How does a binder grip a surface where oily side chains lie right beside charges of both signs? That is the problem posed by this site on the XisI protein from an unclassified Limnothrix. Its helices, strands and loops mix leucine, valine and tyrosine with arginine, aspartate and glutamate, and covering the former risks stripping water from the latter.

Here is the target: MAGDVNFRQAIQTVFQRYVGLARTDRGVELIAVCDGETGNYLLMNVGWSGRDRIHSVVVHLRAIGEQIRVEWNGTDTLIDDLIELGLREEDFVPASARSPLSAIAG

And here is our starting nanobody: QVQLQESGGGLVQAGGSLRLSCTTSGLTFSGVRLSWFRQAPGEEREFVGAIKGSGGSTDYADSVKGRFTISRDNAKNTFYLQMNSLKTEDTAVYYCAALIVGTGYDPDGYDYWGQGTQVTVSS

This is the structural model for those sequences.
Amino acid sequence: MAGDVNFRQAIQTVFQRYVGLARTDRGVELIAVCDGETGNYLLMNVGWSGRDRIHSVVVHLRAIGEQIRVEWNGTDTLIDDLIELGLREEDFVPASARSPLSAIAG
Amino acid sequence: QVQLQESGGGLVQAGGSLRLSCTTSGLTFSGVRLSWFRQAPGEEREFVGAIKGSGGSTDYADSVKGRFTISRDNAKNTFYLQMNSLKTEDTAVYYCAALIVGTGYDPDGYDYWGQGTQVTVSS
Repeated sequence: MAGDVNFRQAIQTVFQRYVGLARTDRGVELIAVCDGETGNYLLMNVGWSGRDRIHSVVVHLRAIGEQIRVEWNGTDTLIDDLIELGLREEDFVPASARSPLSAIAG
Repeated sequence: QVQLQESGGGLVQAGGSLRLSCTTSGLTFSGVRLSWFRQAPGEEREFVGAIKGSGGSTDYADSVKGRFTISRDNAKNTFYLQMNSLKTEDTAVYYCAALIVGTGYDPDGYDYWGQGTQVTVSS
């Protein structure tokens, strides 16, 4: 229940911290895309490194019911930082590695 | 302004111990992977170990596991590399580095670096 509201606040807090920490002097910015209506929360690198276009997902979390599916996590710090704000390890479930039909479980 | 500064390098005999310090300013530990790298003459920088996030979990290169330990003192904004059972092949310049909102062992991906401190292990 309060999972969606609690998850949203915790995720937004960590994402705001990360955006505030990220370097801004290299032509690439870290942006947060938080959509509580669909439960999708992304951090993305967007910009240019020389001639190379940088457009990539750093984190993608989905709030689904009472859990957060970790669709992508390119950090070593995210889950621990969310747990520090009161989430529990069992709140997180991995994405299915090779079969969306067997997403899950637990 | 993020700044990292190493200290504690020096000359030590093989089998001995040394502790390096890296004092940080302008960082919080949330969202940050703090790592030690080293570079021997003629070699590229190689990963030694890291401490990460608010929880402070650690990982280490295979070549130093069991001999080196990383710890952190949040009140002093300092993290440490305790090096035990030193070998001559541990001779290198040791650098501390910070990676913001990421993961990995490639030095090219790290955001901030210290100036380095020399460790020389004599036989």

Every structure we discuss is predicted, and every verdict on binding is computed from those models, with nothing measured. Numbering is sequential along each chain and follows no antibody scheme.

In the starting model, the binder's CDR1 and CDR2 loops face the target's acidic Asp76, Asp81 and Glu84. CDR3 touches the target's Tyr18, Leu21 and Leu30, follows its loop from Gly74 to Asp76, and reaches its Arg23 and Arg26. Each round alters the best design so far, which we call the baseline.

We begin with Y112W, which is predicted to be neutral. The binder's Tyr112 rests against the target's Arg23, and tryptophan does the same. Either aromatic ring can offer a face to arginine, and the larger one seems to add nothing, so tyrosine stays.

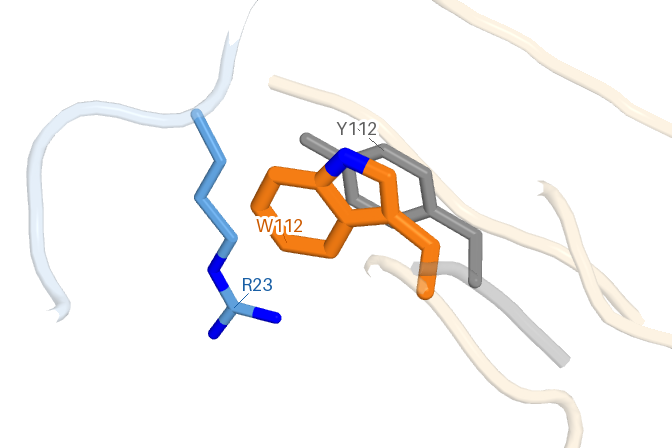
Y112W beside the target's Arg23, with the old side chain in gray, the new one in orange and the target in blue. In every panel, a dashed line is a polar contact in that particular model; the description keeps to bonds found in a majority of the models.

Round two, I100F/V101K, ranks far lower. In the baseline, the binder's Ile100 lies against the target's Leu21, and Val101 against the target's Tyr18 and Leu30. The variant cannot be placed reliably. Putting a charged lysine on that nonpolar patch is a plausible cause, although the bulk of phenylalanine could also matter.

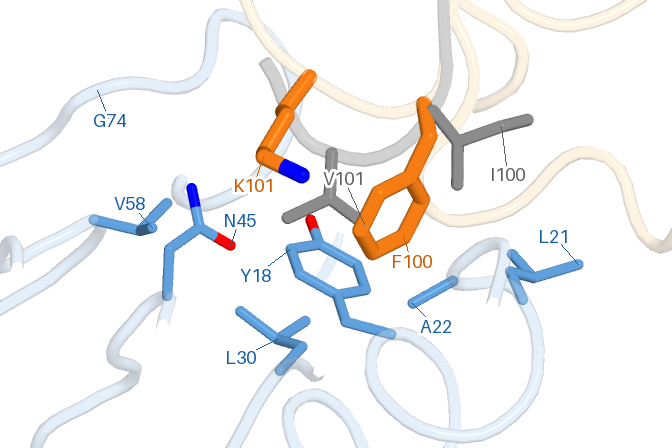
I100F/V101K, with target residues including Tyr18, Leu21 and Leu30.

Next comes G102Y/T103G, and it falls far behind in the prediction. The binder's Gly102 and Thr103 normally form backbone-to-backbone hydrogen bonds with the target's Asp76 and Gly74, respectively. The threonine also fits against the target's Gly74 and Thr75 and hydrogen-bonds to Asp76. With a ring added and threonine's side chain removed, no dependable arrangement emerges, and either substitution might have spoiled the close pairing.

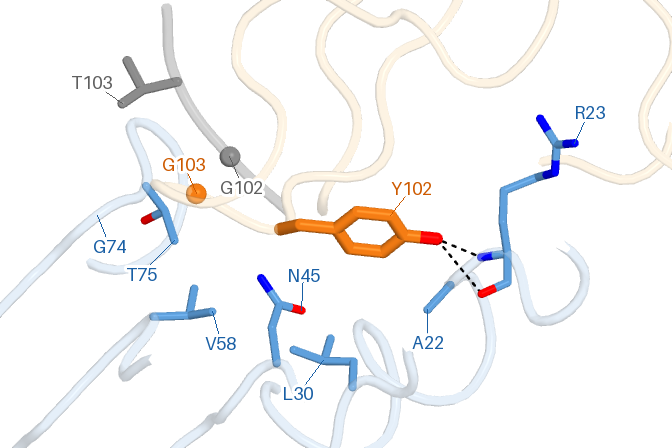
G102Y/T103G, with target residues including Leu30, Val58, Gly74 and Thr75.

G109E leaves the ranking essentially unchanged. Neither glycine nor glutamate at this CDR3 position keeps a contact with the target, so the new charge presumably has little to act on. We keep glycine.

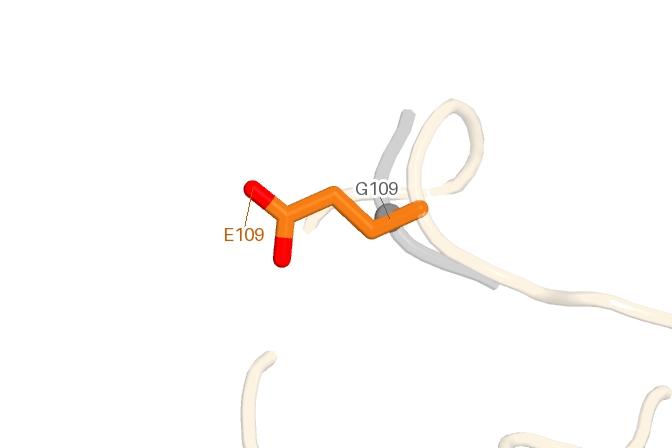
G109E, with no target residue near enough to be drawn.

In round five, S57A/D111M is expected to give a much weaker binder. The binder's Ser57 only grazes the target's Asp80, whereas Asp111 forms a salt bridge with the target's Arg26, leans on Arg23 and hydrogen-bonds to it through its own backbone. The variant has no trustworthy docked structure. Losing the charge pair is the likelier explanation, but neither substitution is tested alone.

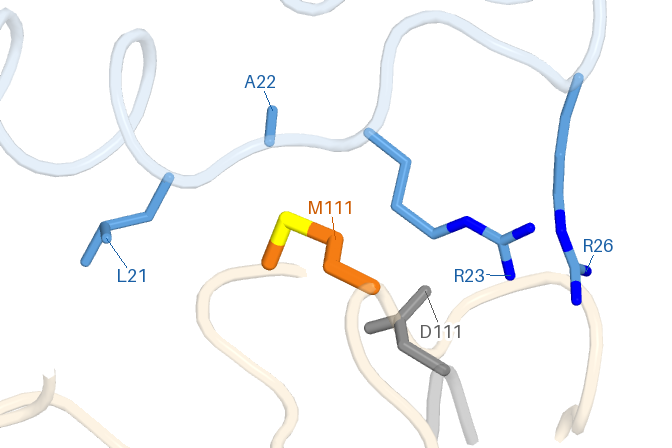
D111M, with the target's Leu21, Ala22, Arg23 and Arg26.

G102L, on its own, is predicted to be strongly deleterious. Where the binder's Gly102 pairs with the backbone of the target's Asp76, leucine leaves the whole placement uncertain. Together with round three, this suggests that the position has little room for a side chain, or needs a backbone shape that glycine adopts most easily.

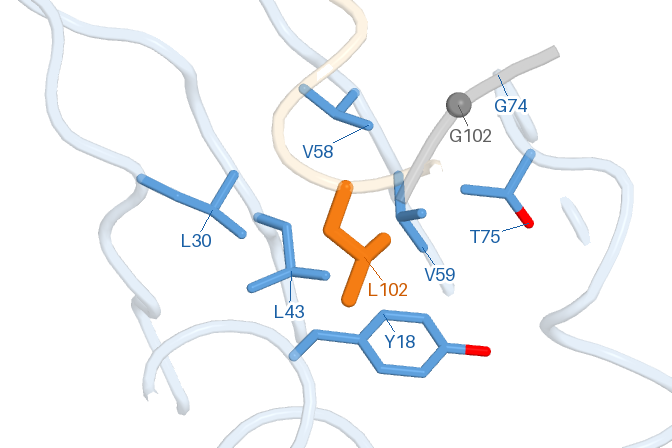
G102L laid onto the baseline's pose, with target residues including Tyr18, Leu30, Val58 and Thr75.

With V101I, the prediction comes out about level. Isoleucine keeps valine's contacts with the target's Tyr18 and Leu30 and also reaches Leu21, while the binder's Asp111 gains a salt bridge to the target's Arg23. Extra contacts do not always raise a design's rank, and the starting sequence remains our baseline.

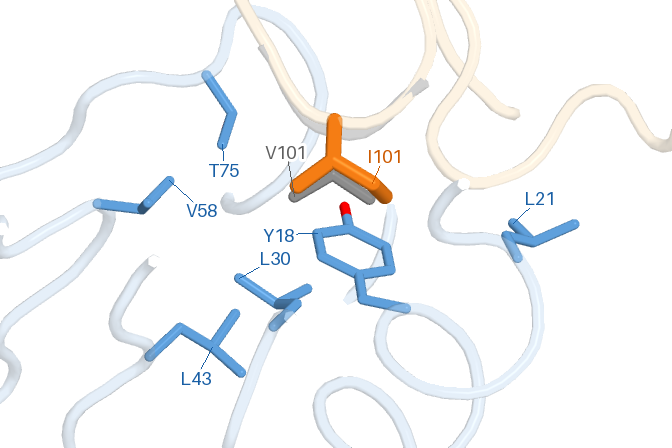
V101I, with target residues including Tyr18, Leu21 and Leu30.

Round eight moves to CDR1 with S30M, which comes out ahead in the prediction. The binder's Ser30 makes a hydrogen bond to the target's Asp81. Methionine gives that up and lies across the target's Arg17, Tyr18 and Asp81. Charged side chains have hydrocarbon stems, and a long, flexible neighbour probably gains more by covering them and the tyrosine ring than serine gains from its bond. Met30 joins the baseline.

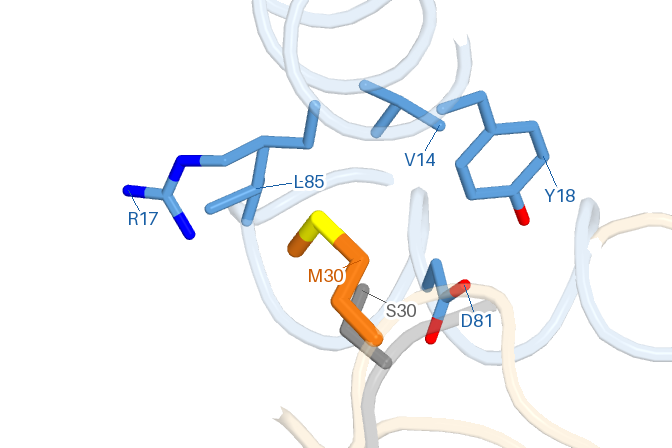
S30M, with the target's Val14, Arg17, Tyr18, Asp81 and Leu85.

I100V is expected to make little difference. Valine still meets the target's Leu21, so isoleucine's extra carbon appears dispensable. Elsewhere, the binder's Arg33 stops pressing against the target's Asp76, at no evident cost. We retain Ile100.

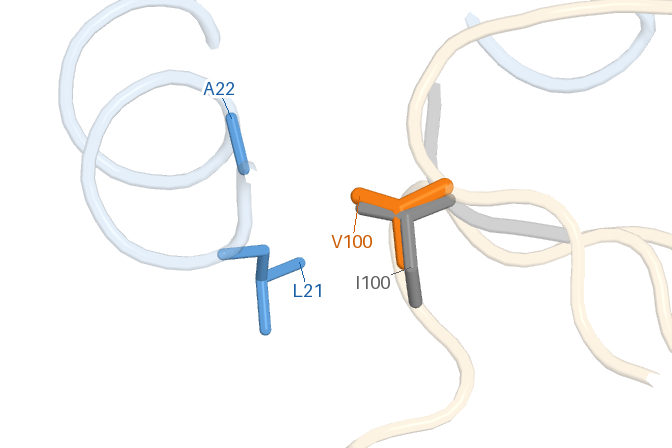
I100V, with the target's Leu21 and Ala22.

In round ten, M30L ranks lower than the baseline. Leucine still touches the target's Arg17 and Tyr18 but no longer Asp81, and the binder's Ser54 loses its packing against the target's Glu84. Hydrophobicity alone therefore seems insufficient here. The shorter, branched leucine may fit less well while offering no polar bond in exchange, and methionine stays.

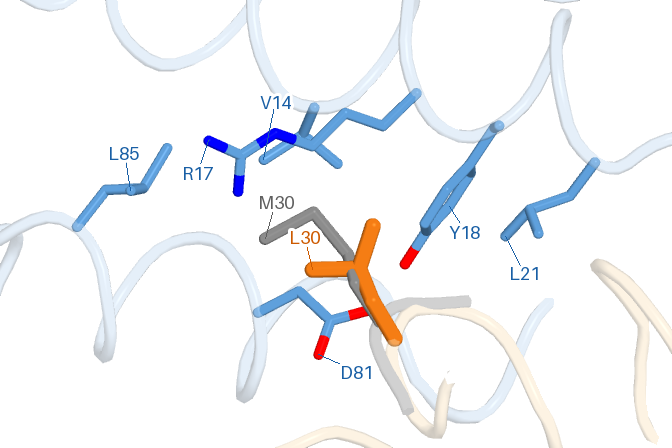
The binder's M30L, with target residues including Arg17, Tyr18 and Asp81.

Now take R33I, which is predicted to be beneficial. The binder's Arg33 lies against the target's Asp76 and forms a salt bridge with it, while isoleucine simply nestles against Asp76 and Thr77. New hydrogen bonds run from the binder's Lys52 to the backbone of Asp76, and from the backbone of its Gly104 to that same target residue. The binder's Met30 also reaches the target's Glu84, while Ser57 loses a hydrogen bond to the target's Asp80.

A salt bridge must repay the cost of removing water from its partners, so this one may be worth less than it looks. A compact side chain may also let the neighbouring loops settle better. We carry Ile33 forward with Met30.

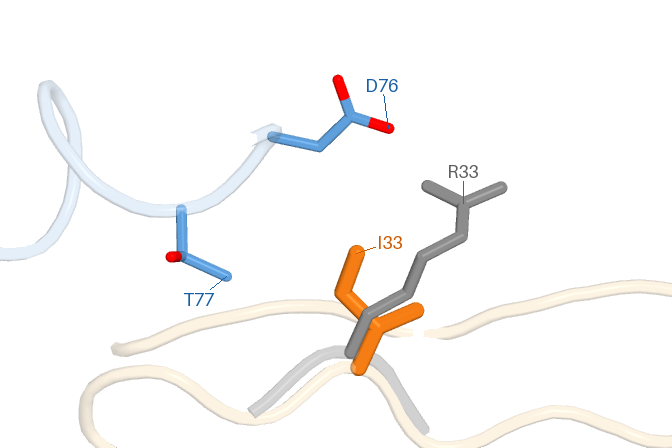
R33I, with the target's Asp76 and Thr77.

V101L/Y110I, in round twelve, is expected to hurt. The binder's Leu101 keeps contact with the target's Tyr18 but loses Leu30, and Ile110 lacks tyrosine's light touch on the target's Arg26. The binder's Thr103 also stops packing against the target's Gly74, and Asp111 loses a backbone hydrogen bond to Arg26. CDR3 seems less well seated, though we cannot say which substitution is responsible. Neither is kept.

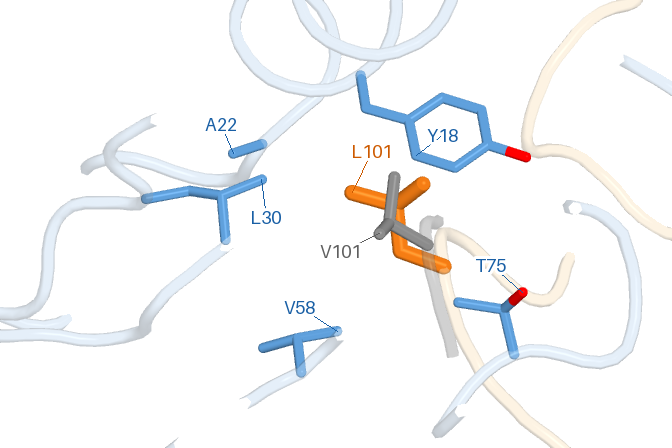
V101L, with target residues including Tyr18, Leu30 and Val58.

T28V/Y110S comes out far behind in the prediction. The binder's Thr28 only brushes the target's Leu21, whereas valine settles against Arg17, and Ser110 has no lasting contact. The whole binder shifts. Its Met30 trades the target's Glu84 for Val14, its Val101 and Tyr105 find the target's Thr77 and Val28, and its Ile33 leaves the target's Asp76 and Thr77. This round and the previous one both remove Tyr110, which may support the shape of CDR3, but that position is never changed alone.

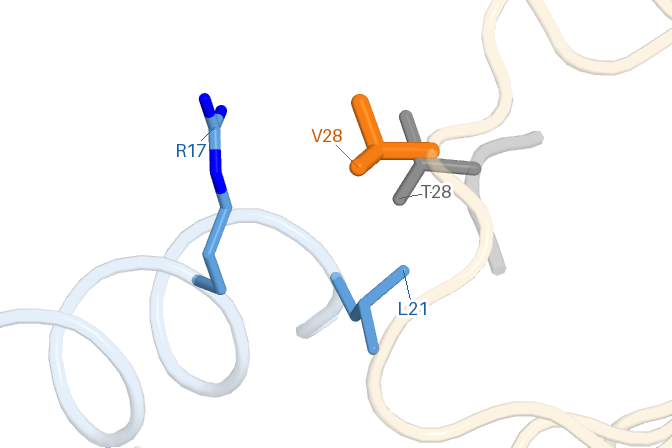
The binder's T28V, with the target's Arg17 and Leu21.

Round fourteen, G55L/I100V, is expected to give a stronger binder. Gly55 in CDR2 has no persistent contact, while leucine spreads over the target's Asp80, Ile83 and Glu84. The binder's Val100 meets the target's Leu21, as isoleucine does. Elsewhere, the binder's Met30 moves from the target's Glu84 to Val14, Ile33 loses the target's Thr77, and Lys52 loses its hydrogen bond to the target's Asp76.

Since I100V alone is neutral on an earlier baseline, the gain probably comes from Leu55 covering an isoleucine and the stems of the neighbouring acids. Both substitutions enter the baseline.

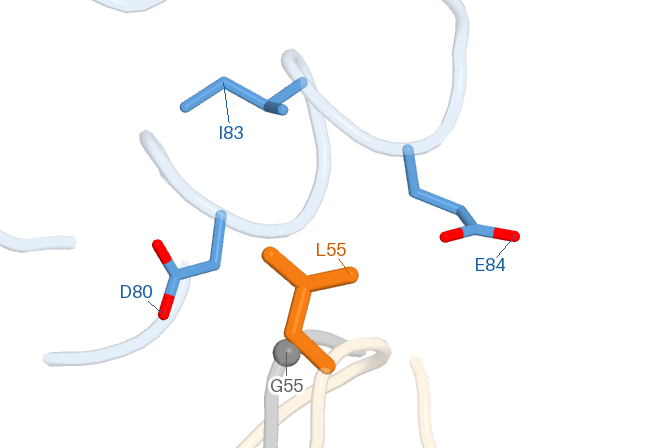
G55L, with the target's Asp80, Ile83 and Glu84.

M30H ranks about the same as this baseline. By now the binder's Met30 spans the target's Val14, Arg17, Asp81 and Leu85. Histidine concentrates on Arg17, both lying against it and hydrogen-bonding to it. That polar bond, which leucine's side chain cannot make, may compensate for the narrower coverage. We continue with methionine.

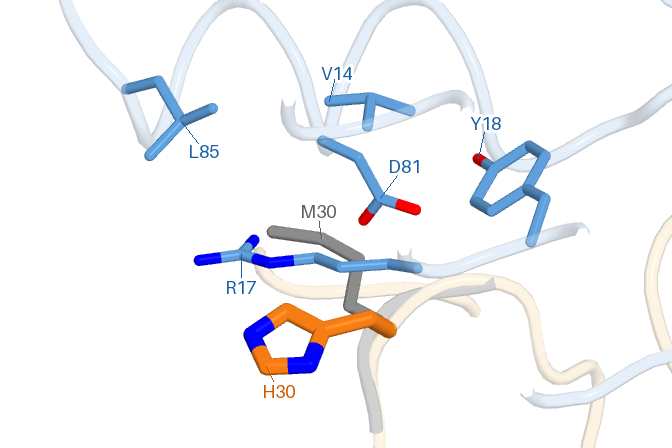
M30H, with the target's Val14, Arg17, Tyr18, Asp81 and Leu85.

Back in CDR3, G104D/Y105S is expected to hurt a great deal. The binder's Asp104 preserves glycine's backbone hydrogen bond to the target's Asp76 but brings a negative charge close to it, and Ser105 loses tyrosine's faint contact there. The binder's Thr103 gives up its hydrogen bond to Asp76 and its packing against the target's Gly74. New packing by the binder's Met30, Ile33 and Lys52 does not compensate. Charge repulsion is a reasonable suspect, although losing glycine's flexibility or the aromatic ring could contribute.

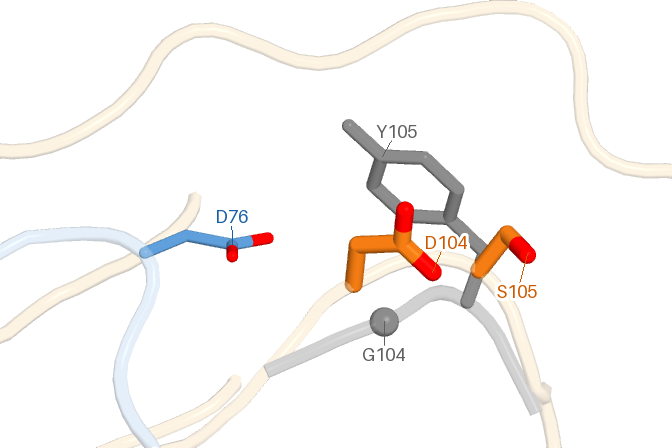
G104D/Y105S, with the target's Asp76.

G31T/L55G ranks far below the baseline. The binder's Gly31 hydrogen-bonds to the target's Asp81 through its backbone, and threonine also finds a hydrogen bond there. Returning position 55 to glycine leaves only a glancing contact with the target's Asp80. Meanwhile, the binder's Met30 comes away from the target's Val14, Arg17 and Asp81, although Tyr112 gains a hydrogen bond to the backbone of the target's Leu21. Removing leucine probably costs something, and threonine may additionally displace its neighbour in CDR1.

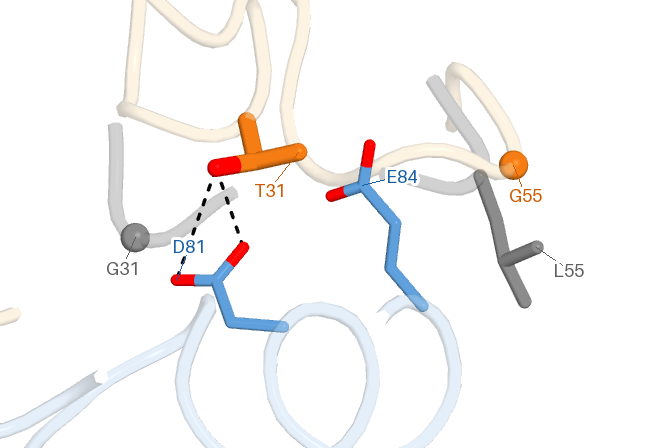
G31T/L55G, with the baseline laid onto the variant's pose beside the target's Asp81 and Glu84.

In round eighteen, V32K/V101N is predicted to be highly deleterious. The binder's Val32 only skims the target's Leu21 and Thr77, while Val101 sits on the target's Tyr18 and Leu30. With both replaced, the model finds no convincing way to dock. Asparagine probably suits that nonpolar patch poorly, much as we suspect for lysine in round two, but the new charge at position 32 could be disruptive too.

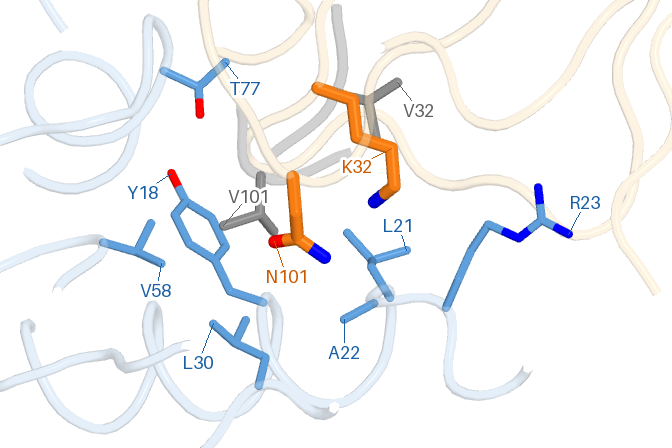
V32K/V101N laid onto the baseline's pose, with target residues including Tyr18, Leu21, Leu30 and Thr77.

The best design overall is the one from round fourteen, carrying S30M/R33I/G55L/I100V. It ranks far higher than the starting nanobody, and its interface is modelled with confidence.

Here is its sequence: QVQLQESGGGLVQAGGSLRLSCTTSGLTFMGVILSWFRQAPGEEREFVGAIKGSLGSTDYADSVKGRFTISRDNAKNTFYLQMNSLKTEDTAVYYCAALVVGTGYDPDGYDYWGQGTQVTVSS

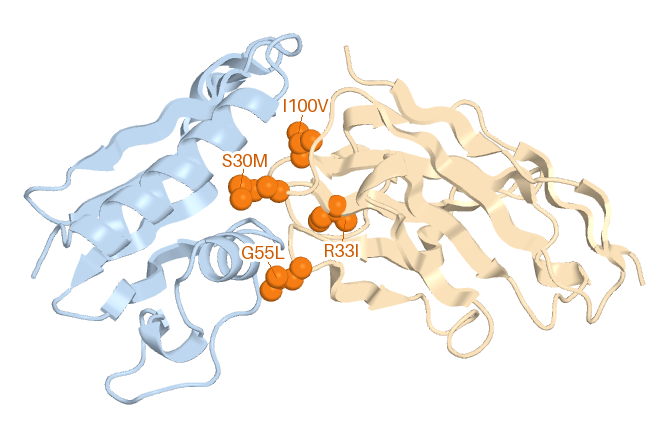
The whole final complex, with the target in pale blue, the binder in pale orange and the side chains that differ from the start as orange spheres.

So what does this target want from a binder? In CDR3, the predictions favor compact, branched hydrophobic residues, valine or isoleucine, at positions 100 and 101, against the target's Leu21, Tyr18 and Leu30. They favor keeping the binder's Gly102, Thr103 and Gly104 along the target's loop from Gly74 to Asp76. They also support aspartate at binder position 111 facing the target's Arg26, with tyrosine or tryptophan at 112 against the target's Arg23.

The predicted gains come from nonpolar side chains in CDR1 and CDR2, even though these face a largely acidic surface. Binder position 30 does well with methionine lying across the target's helices, and histidine does about as well. Position 33 prefers isoleucine to arginine beside the target's Asp76, and position 55 appears to benefit from leucine over the target's Ile83. Alongside them, the binder's Gly31 and Ser54 keep their hydrogen bonds to the target's Asp81.

The predictions argue against bulk at binder position 102 and against exchanging methionine for leucine at 30. Less certainly, because the substitutions come in pairs, they also disfavor polar or charged residues at 101, an acid at 104, and the loss of Tyr110 or Asp111. Overall, they favor preserving the close fit of CDR3 while adding well-shaped nonpolar contact beside it.